# Substitutions in an antibody Fv against archease

A surface that mixes carboxylates with exposed hydrophobic side chains poses a chemical problem. Covering the nonpolar groups is favorable, but it also strips water from the neighboring charges, which then need new partners. The site studied here, on the protein archease from the TACK group of archaea, spread such a mixture across helix, strands and loops.

Target sequence: MKRFEFLEHTSDAYVAAYGRTLEEAFENAALAMFEVMTDTSKVEPRERFEVSATGFDLYSLLYNWLEELLIIYYVNNVLLSRFKVREIAREGEEYHIAGEAYGEPFDPSRHEQRVEVKAVTYSLMEIKEKDGEYEVRVVFDI

Starting Fv: VH: QVQLQQSGAELVRPGTSVKVSCKASGYKFTDGDMEWIKQRPGQGLEWIGVIGPYKGNTNYNEKFRVKATLTADKSSSTAYMQLSSLTSDDSAVYFCARRPLFYWGQGTLVTVSA VL: DIVMTQAAPSVPVTPGESVSISCRSSKSMDDKFYVDRLFWFLQRPGQSPQVLIYRIDWTVSGVPDRFSGSGSGTAFTLRISRVEAEDVGVYYCMQEYRRPLTFGSGTRLEIK

Every structure and binding effect described here was computed by a predictive model, not measured. Binder residues are marked HC (heavy chain) or LC (light chain) and numbered sequentially along each chain, while unmarked residues belong to the target. Each trial was built on and compared with the baseline, the best design up to that point.

## Trial 1: HC Lys55Arg

HC Lys55Arg, in CDR-H2, came out ahead in the prediction and was kept. Arginine rested against Tyr59 as lysine had, preserving the positive charge, while LC Arg98 lost its salt bridge to Glu91. A flat guanidinium group may suit an aromatic neighbor better, but the contacts did not clearly explain the gain.

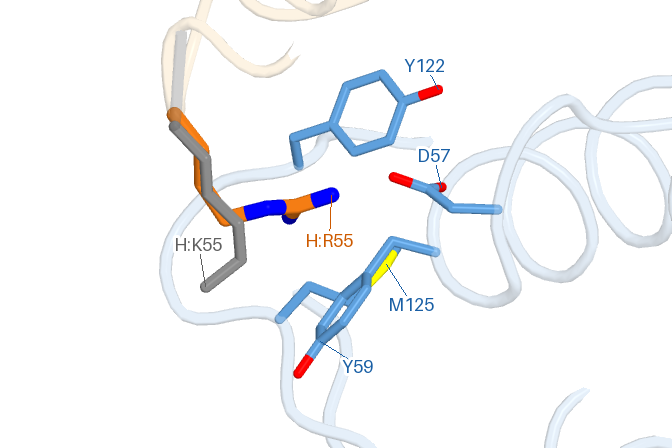
HC Lys55Arg, with the old side chain gray, the new one orange, and target residues Asp57, Tyr59 and Tyr122 blue. In every panel, a dashed line is a polar contact in that particular model; the discussion ignores those that don't recur across predictions.

## Trial 2: HC Gly32Leu and LC Arg99Lys

With HC Gly32Leu in CDR-H1 and LC Arg99Lys in CDR-L3, predicted binding was greatly reduced, and neither was kept. The glycine had grazed Tyr63 and Tyr122, while the arginine had lain against Phe56 and paired with Glu94. The variant could not be placed reliably. Leucine may have crowded the tyrosines, or lysine may have replaced arginine poorly, but the two effects could not be separated.

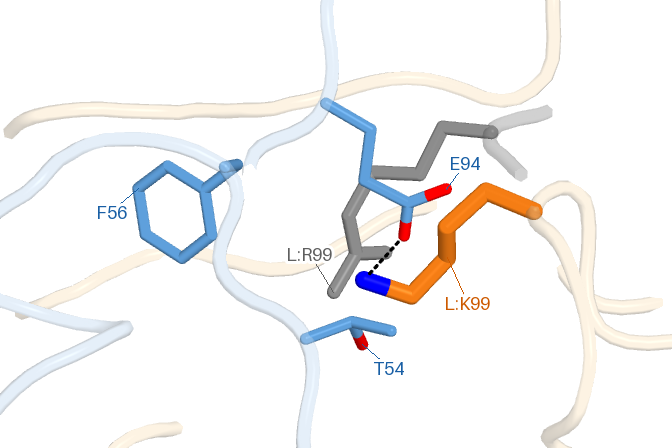
LC Arg99Lys beside target residues Thr54, Phe56 and Glu94.

## Trial 3: HC Asp31Phe

The CDR-H1 substitution HC Asp31Phe underperformed badly in silico and was discarded. The aspartate had touched Thr121 and hydrogen-bonded through its backbone to Tyr63. It also sat near Asp141, so removing its charge might have relieved repulsion. Yet no dependable pose emerged, suggesting that a bulky ring did not fit this partly polar spot.

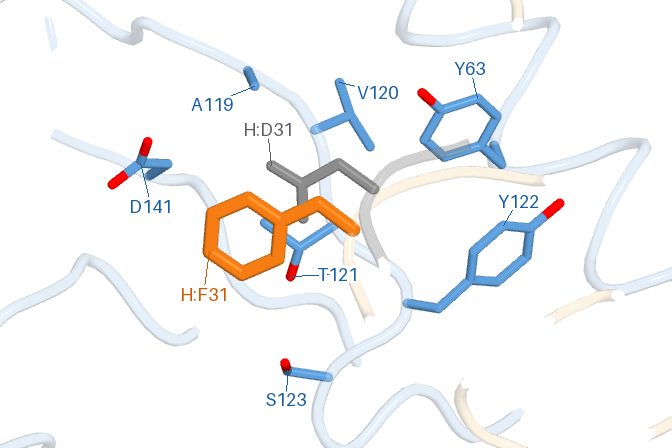
HC Asp31Phe with target residues Tyr63, Thr121, Tyr122 and Asp141.

## Trial 4: HC Thr30Met and LC Arg55Tyr

Together, HC Thr30Met in CDR-H1 and LC Arg55Tyr in CDR-L2 were predicted to be severely damaging, so the baseline stood. The threonine had only brushed Tyr122, whereas the arginine had hydrogen-bonded to the backbone of Glu50. Losing that bond was a plausible cause, although the new pose was uncertain and methionine could have contributed.

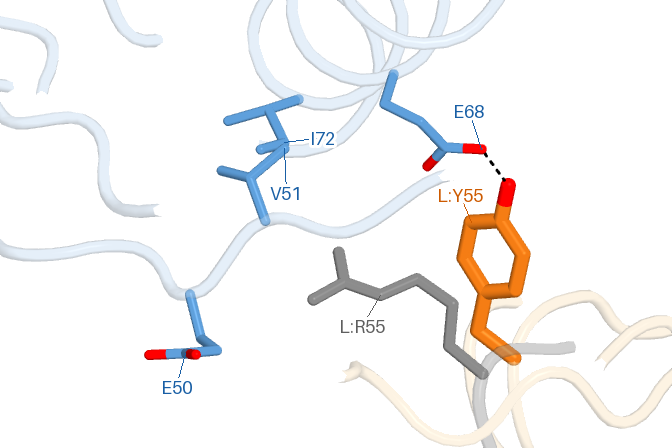
LC Arg55Tyr near target residues Glu50, Val51, Glu68 and Ile72.

## Trial 5: HC Tyr54Phe and HC Asn57His

With HC Tyr54Phe and HC Asn57His, both in CDR-H2, the modelled interface improved, and the pair joined the baseline. Phenylalanine stayed against Tyr122 but gave up the tyrosine's contact with Ser123 and its hydrogen bond to the Leu124 backbone. Histidine still touched Phe56, and it packed against Asp57 where asparagine had formed a hydrogen bond.

The pose also shifted. HC Asp31 moved clear of Asp141 and bonded to the Tyr122 backbone, HC Asn59 bonded to Glu94, and HC Arg99 formed a salt bridge with Glu67. Meanwhile, HC Asp33 lost its hydrogen bonds to Ser60 and Tyr122. The benefit may have come from this wider resettling, and neither substitution could be credited alone.

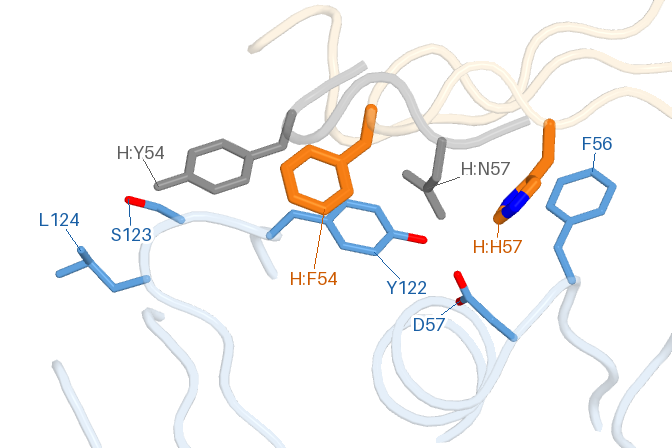
HC Tyr54Phe and HC Asn57His with target residues Phe56, Asp57, Tyr122, Ser123 and Leu124.

## Trial 6: LC Thr59Arg

LC Thr59Arg, in CDR-L2, came out far behind in the prediction and was dropped. The threonine had made only glancing contact with Val75, and the variant had no reliable placement. A long, charged side chain may have been hard to accommodate, but so small a contact did not explain so large a loss.

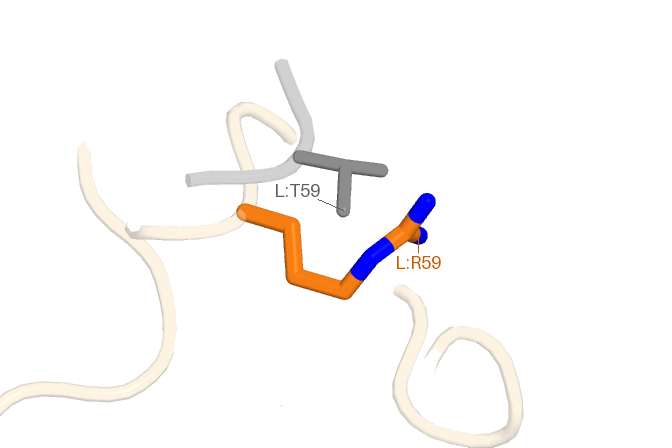
A close view of LC Thr59Arg, with no target residue near enough to be drawn.

## Trial 7: HC Asp33Asn

After HC Asp33Asn in CDR-H1, the modelled interface deteriorated sharply, so aspartate was retained. In the baseline it merely skimmed Phe56, yet its neutral counterpart left the pose unresolved. Target contacts did not account for this. The charge may instead have helped organize the binder's own loops.

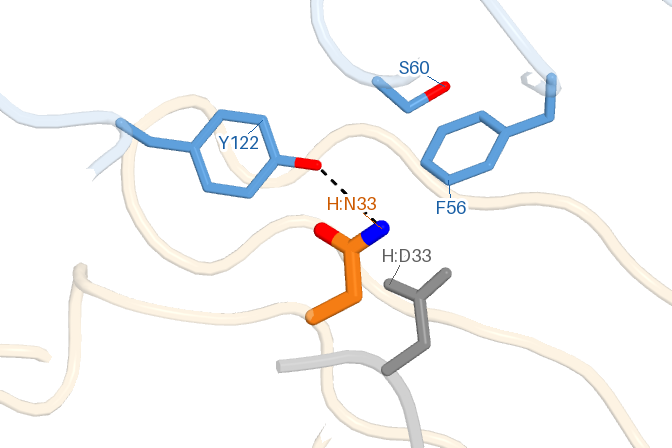
HC Asp33Asn alongside target residues Phe56, Ser60 and Tyr122.

## Trial 8: HC Phe54Tyr and LC Tyr34Arg

The reversion HC Phe54Tyr, combined with LC Tyr34Arg in CDR-L1, underperformed in silico and was not carried forward. The restored tyrosine regained Ser123. LC Tyr34 had packed against Thr54 and His96 and hydrogen-bonded to the latter, whereas arginine found no lasting partner.

Elsewhere, HC Lys28 gained a salt bridge to Asp12, but HC Arg55 lost one to Asp57, and HC Asp31 again approached Asp141. Either substitution could have been responsible, but an acidic target evidently did not guarantee a partner for an added positive charge.

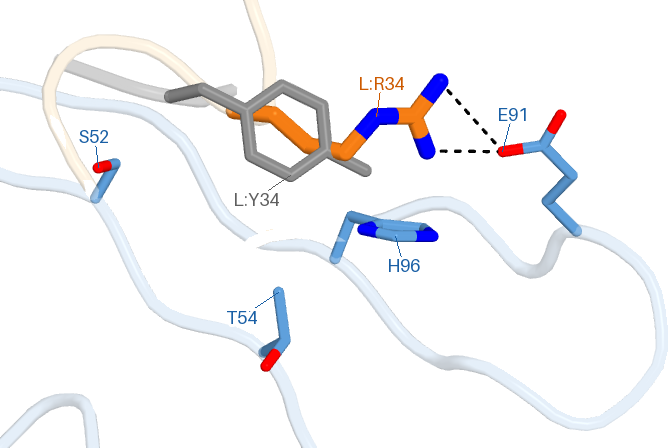
LC Tyr34Arg with target residues Ser52, Thr54, Glu91 and His96.

## Trial 9: LC Arg37Asn

LC Arg37Asn, in CDR-L1, greatly reduced predicted binding and was rejected. The arginine had linked a strand to a helix, hydrogen-bonding to the Ser52 backbone and forming a salt bridge with Glu68. No trustworthy pose was obtained for asparagine, which probably lacked both the reach and the charge for that job.

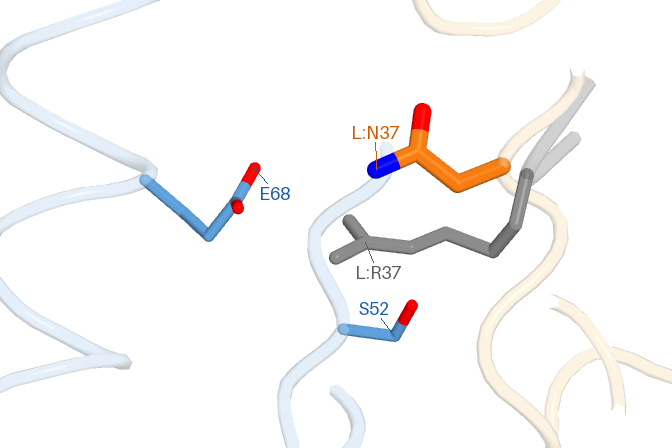
LC Arg37Asn, overlaid on the earlier design's pose, with target residues Ser52 and Glu68.

## Trial 10: HC Phe54His and LC Phe33Ala

HC Phe54His in CDR-H2 and LC Phe33Ala in CDR-L1 fell far behind in the prediction, and both phenylalanines stayed. HC Phe54 had leaned on Tyr122. LC Phe33 had covered a strand surface formed by Glu87, Ala89, His96, Ile97 and Ala98, with its backbone bonded to Ser52. Alanine would probably leave that patch bare, but without a reliable pose or separate variants, the more polar histidine could not be excluded as a cause.

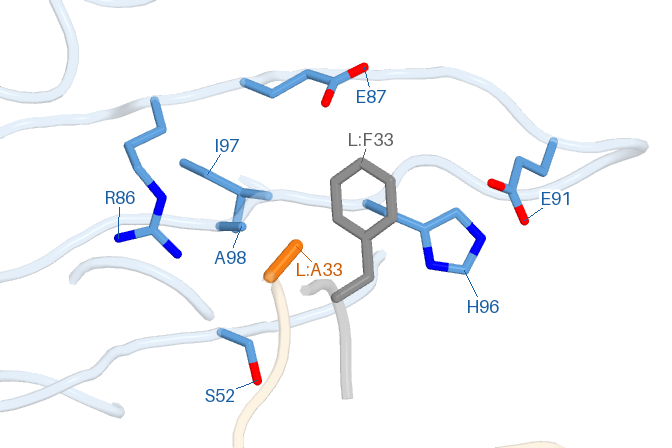
LC Phe33Ala, overlaid on the earlier design's pose, with target residues Ser52, Glu87, His96, Ile97 and Ala98.

## Trial 11: LC Val60Leu

The CDR-L2 substitution LC Val60Leu was predicted to be advantageous and entered the baseline. Valine had made no consistent contact with the target, while leucine reached Val75. One extra carbon apparently extended the hydrophobic contact along the helix without adding a polar group to bury.

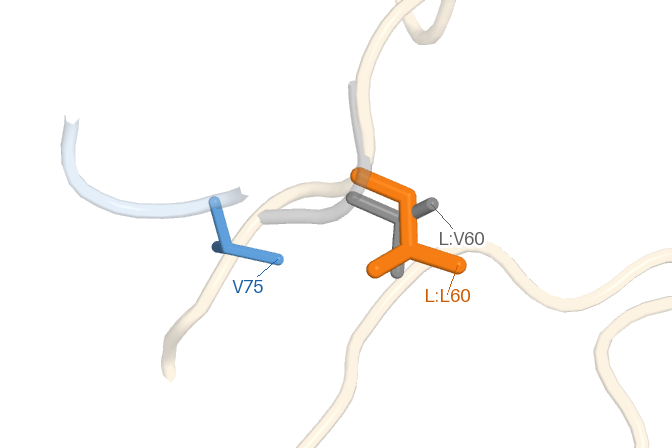
LC Val60Leu next to target residue Val75.

## Trial 12: LC Tyr54Pro

With the framework substitution LC Tyr54Pro, predicted binding was reduced, and the baseline held. Tyrosine had offered a hydrogen bond to Glu68 and a packing surface to Ile71, and proline supplied neither. HC Phe102 also lost Ile71, and LC Arg55 traded the Glu50 backbone for a salt bridge with Glu68. New packing by HC Pro100 on Glu67 and LC Trp58 on Ile71 seemingly did not compensate.

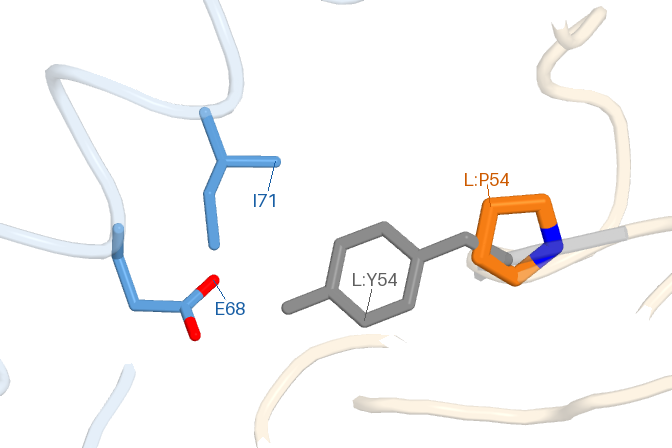
LC Tyr54Pro with target residues Glu68 and Ile71.

## Trial 13: HC Thr30Ile and HC Pro100Asn

HC Thr30Ile in CDR-H1 and HC Pro100Asn in CDR-H3 left predicted binding essentially unchanged, and the pair was not adopted. Isoleucine brushed Tyr122 just as threonine had. Proline had only grazed Glu67 and Ile71, whereas asparagine hydrogen-bonded to Glu67. HC Phe54 gained contact with Tyr59, but HC Arg99 lost its hydrogen bond to Asn64 and its salt bridges to Glu67 and Glu68, so gains and losses may have cancelled.

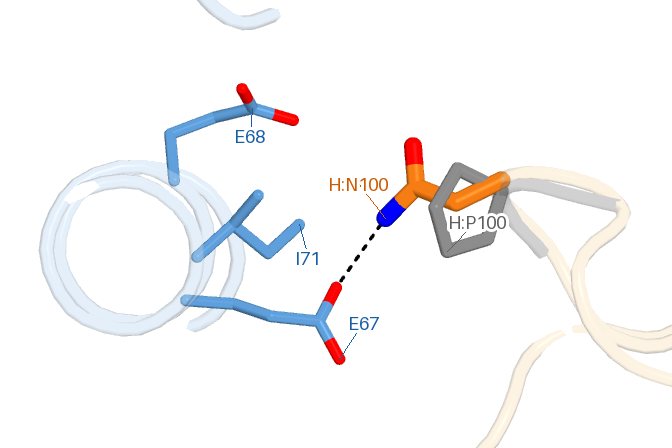
HC Pro100Asn beside target residues Glu67, Glu68 and Ile71.

## Trial 14: HC Pro100Asn and LC Pro100Arg

Paired with LC Pro100Arg in CDR-L3, HC Pro100Asn outperformed the baseline in silico, and both were kept. The asparagine again bonded to Glu67, while neither proline nor arginine at LC position 100 engaged the target steadily. The adjacent LC Arg99 gained packing against Thr54 and Phe56 but lost its salt bridge to Glu94. HC Val50 let go of Phe56, and HC Arg99 lost its salt bridge to Glu68.

Replacing the LC proline may have freed its loop to settle differently. The contrast with trial 13 suggested that the accompanying substitution mattered, although neither change was tested alone.

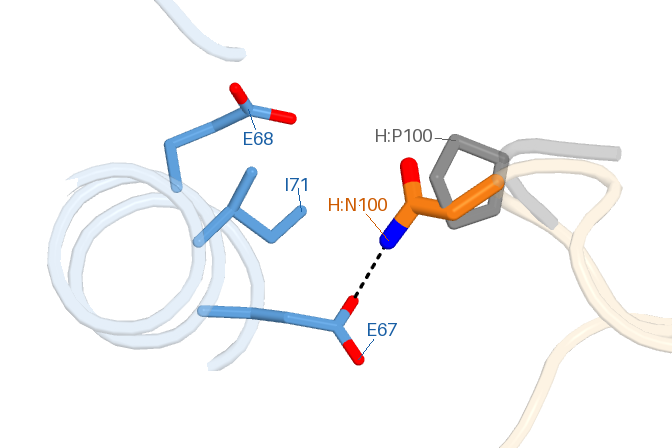
HC Pro100Asn with target residues Glu67, Glu68 and Ile71.

## The resulting design

The design from trial 14 was the best overall, with a confidently modelled interface and predicted binding far better than at the start. It carried HC Tyr54Phe, HC Lys55Arg, HC Asn57His, HC Pro100Asn, LC Val60Leu and LC Pro100Arg.

Final Fv: VH: QVQLQQSGAELVRPGTSVKVSCKASGYKFTDGDMEWIKQRPGQGLEWIGVIGPFRGHTNYNEKFRVKATLTADKSSSTAYMQLSSLTSDDSAVYFCARRNLFYWGQGTLVTVSA VL: DIVMTQAAPSVPVTPGESVSISCRSSKSMDDKFYVDRLFWFLQRPGQSPQVLIYRIDWTLSGVPDRFSGSGSGTAFTLRISRVEAEDVGVYYCMQEYRRRLTFGSGTRLEIK

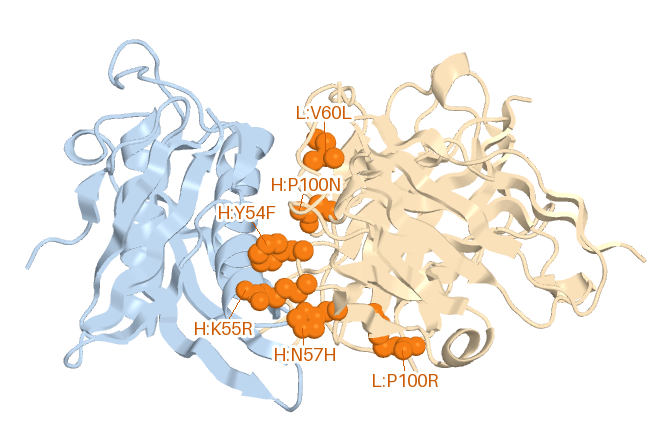
The final complex, with the target pale blue, the binder pale orange, and side chains that differ from the start shown as orange spheres.

## What this target wants from a binder

The predictions favored long, basic side chains placed within reach of specific carboxylates. LC Arg37 at Glu68 had the most direct support. In the final model, HC Arg55 also paired with Asp57, LC Lys32 with Glu87, and LC Arg98 with Glu91. Hydrogen-bond donors complemented them: LC Tyr54 at Glu68, HC Asn100 at Glu67, LC Arg55 at the Glu50 backbone, and LC Arg99 at Thr54.

Between these polar contacts, the predictions favored rings and nonpolar side chains. LC Phe33 and LC Tyr34 covered the strands, while HC Phe54 and HC His57 met Tyr122 and Phe56 in the loops. HC Phe102, LC Tyr54, LC Trp58 and LC Leu60 covered the helical patch of Ile71, Ile72 and Val75.

The predictions argued against a bulky ring in place of HC Asp31, asparagine in place of HC Asp33 or LC Arg37, proline in place of LC Tyr54, and arginine in place of LC Thr59. Removing the CDR-L1 aromatics also looked unfavorable, though this was tested only in paired substitutions. Overall, they favored keeping these anchors and making modest adjustments to reach and loop shape around them.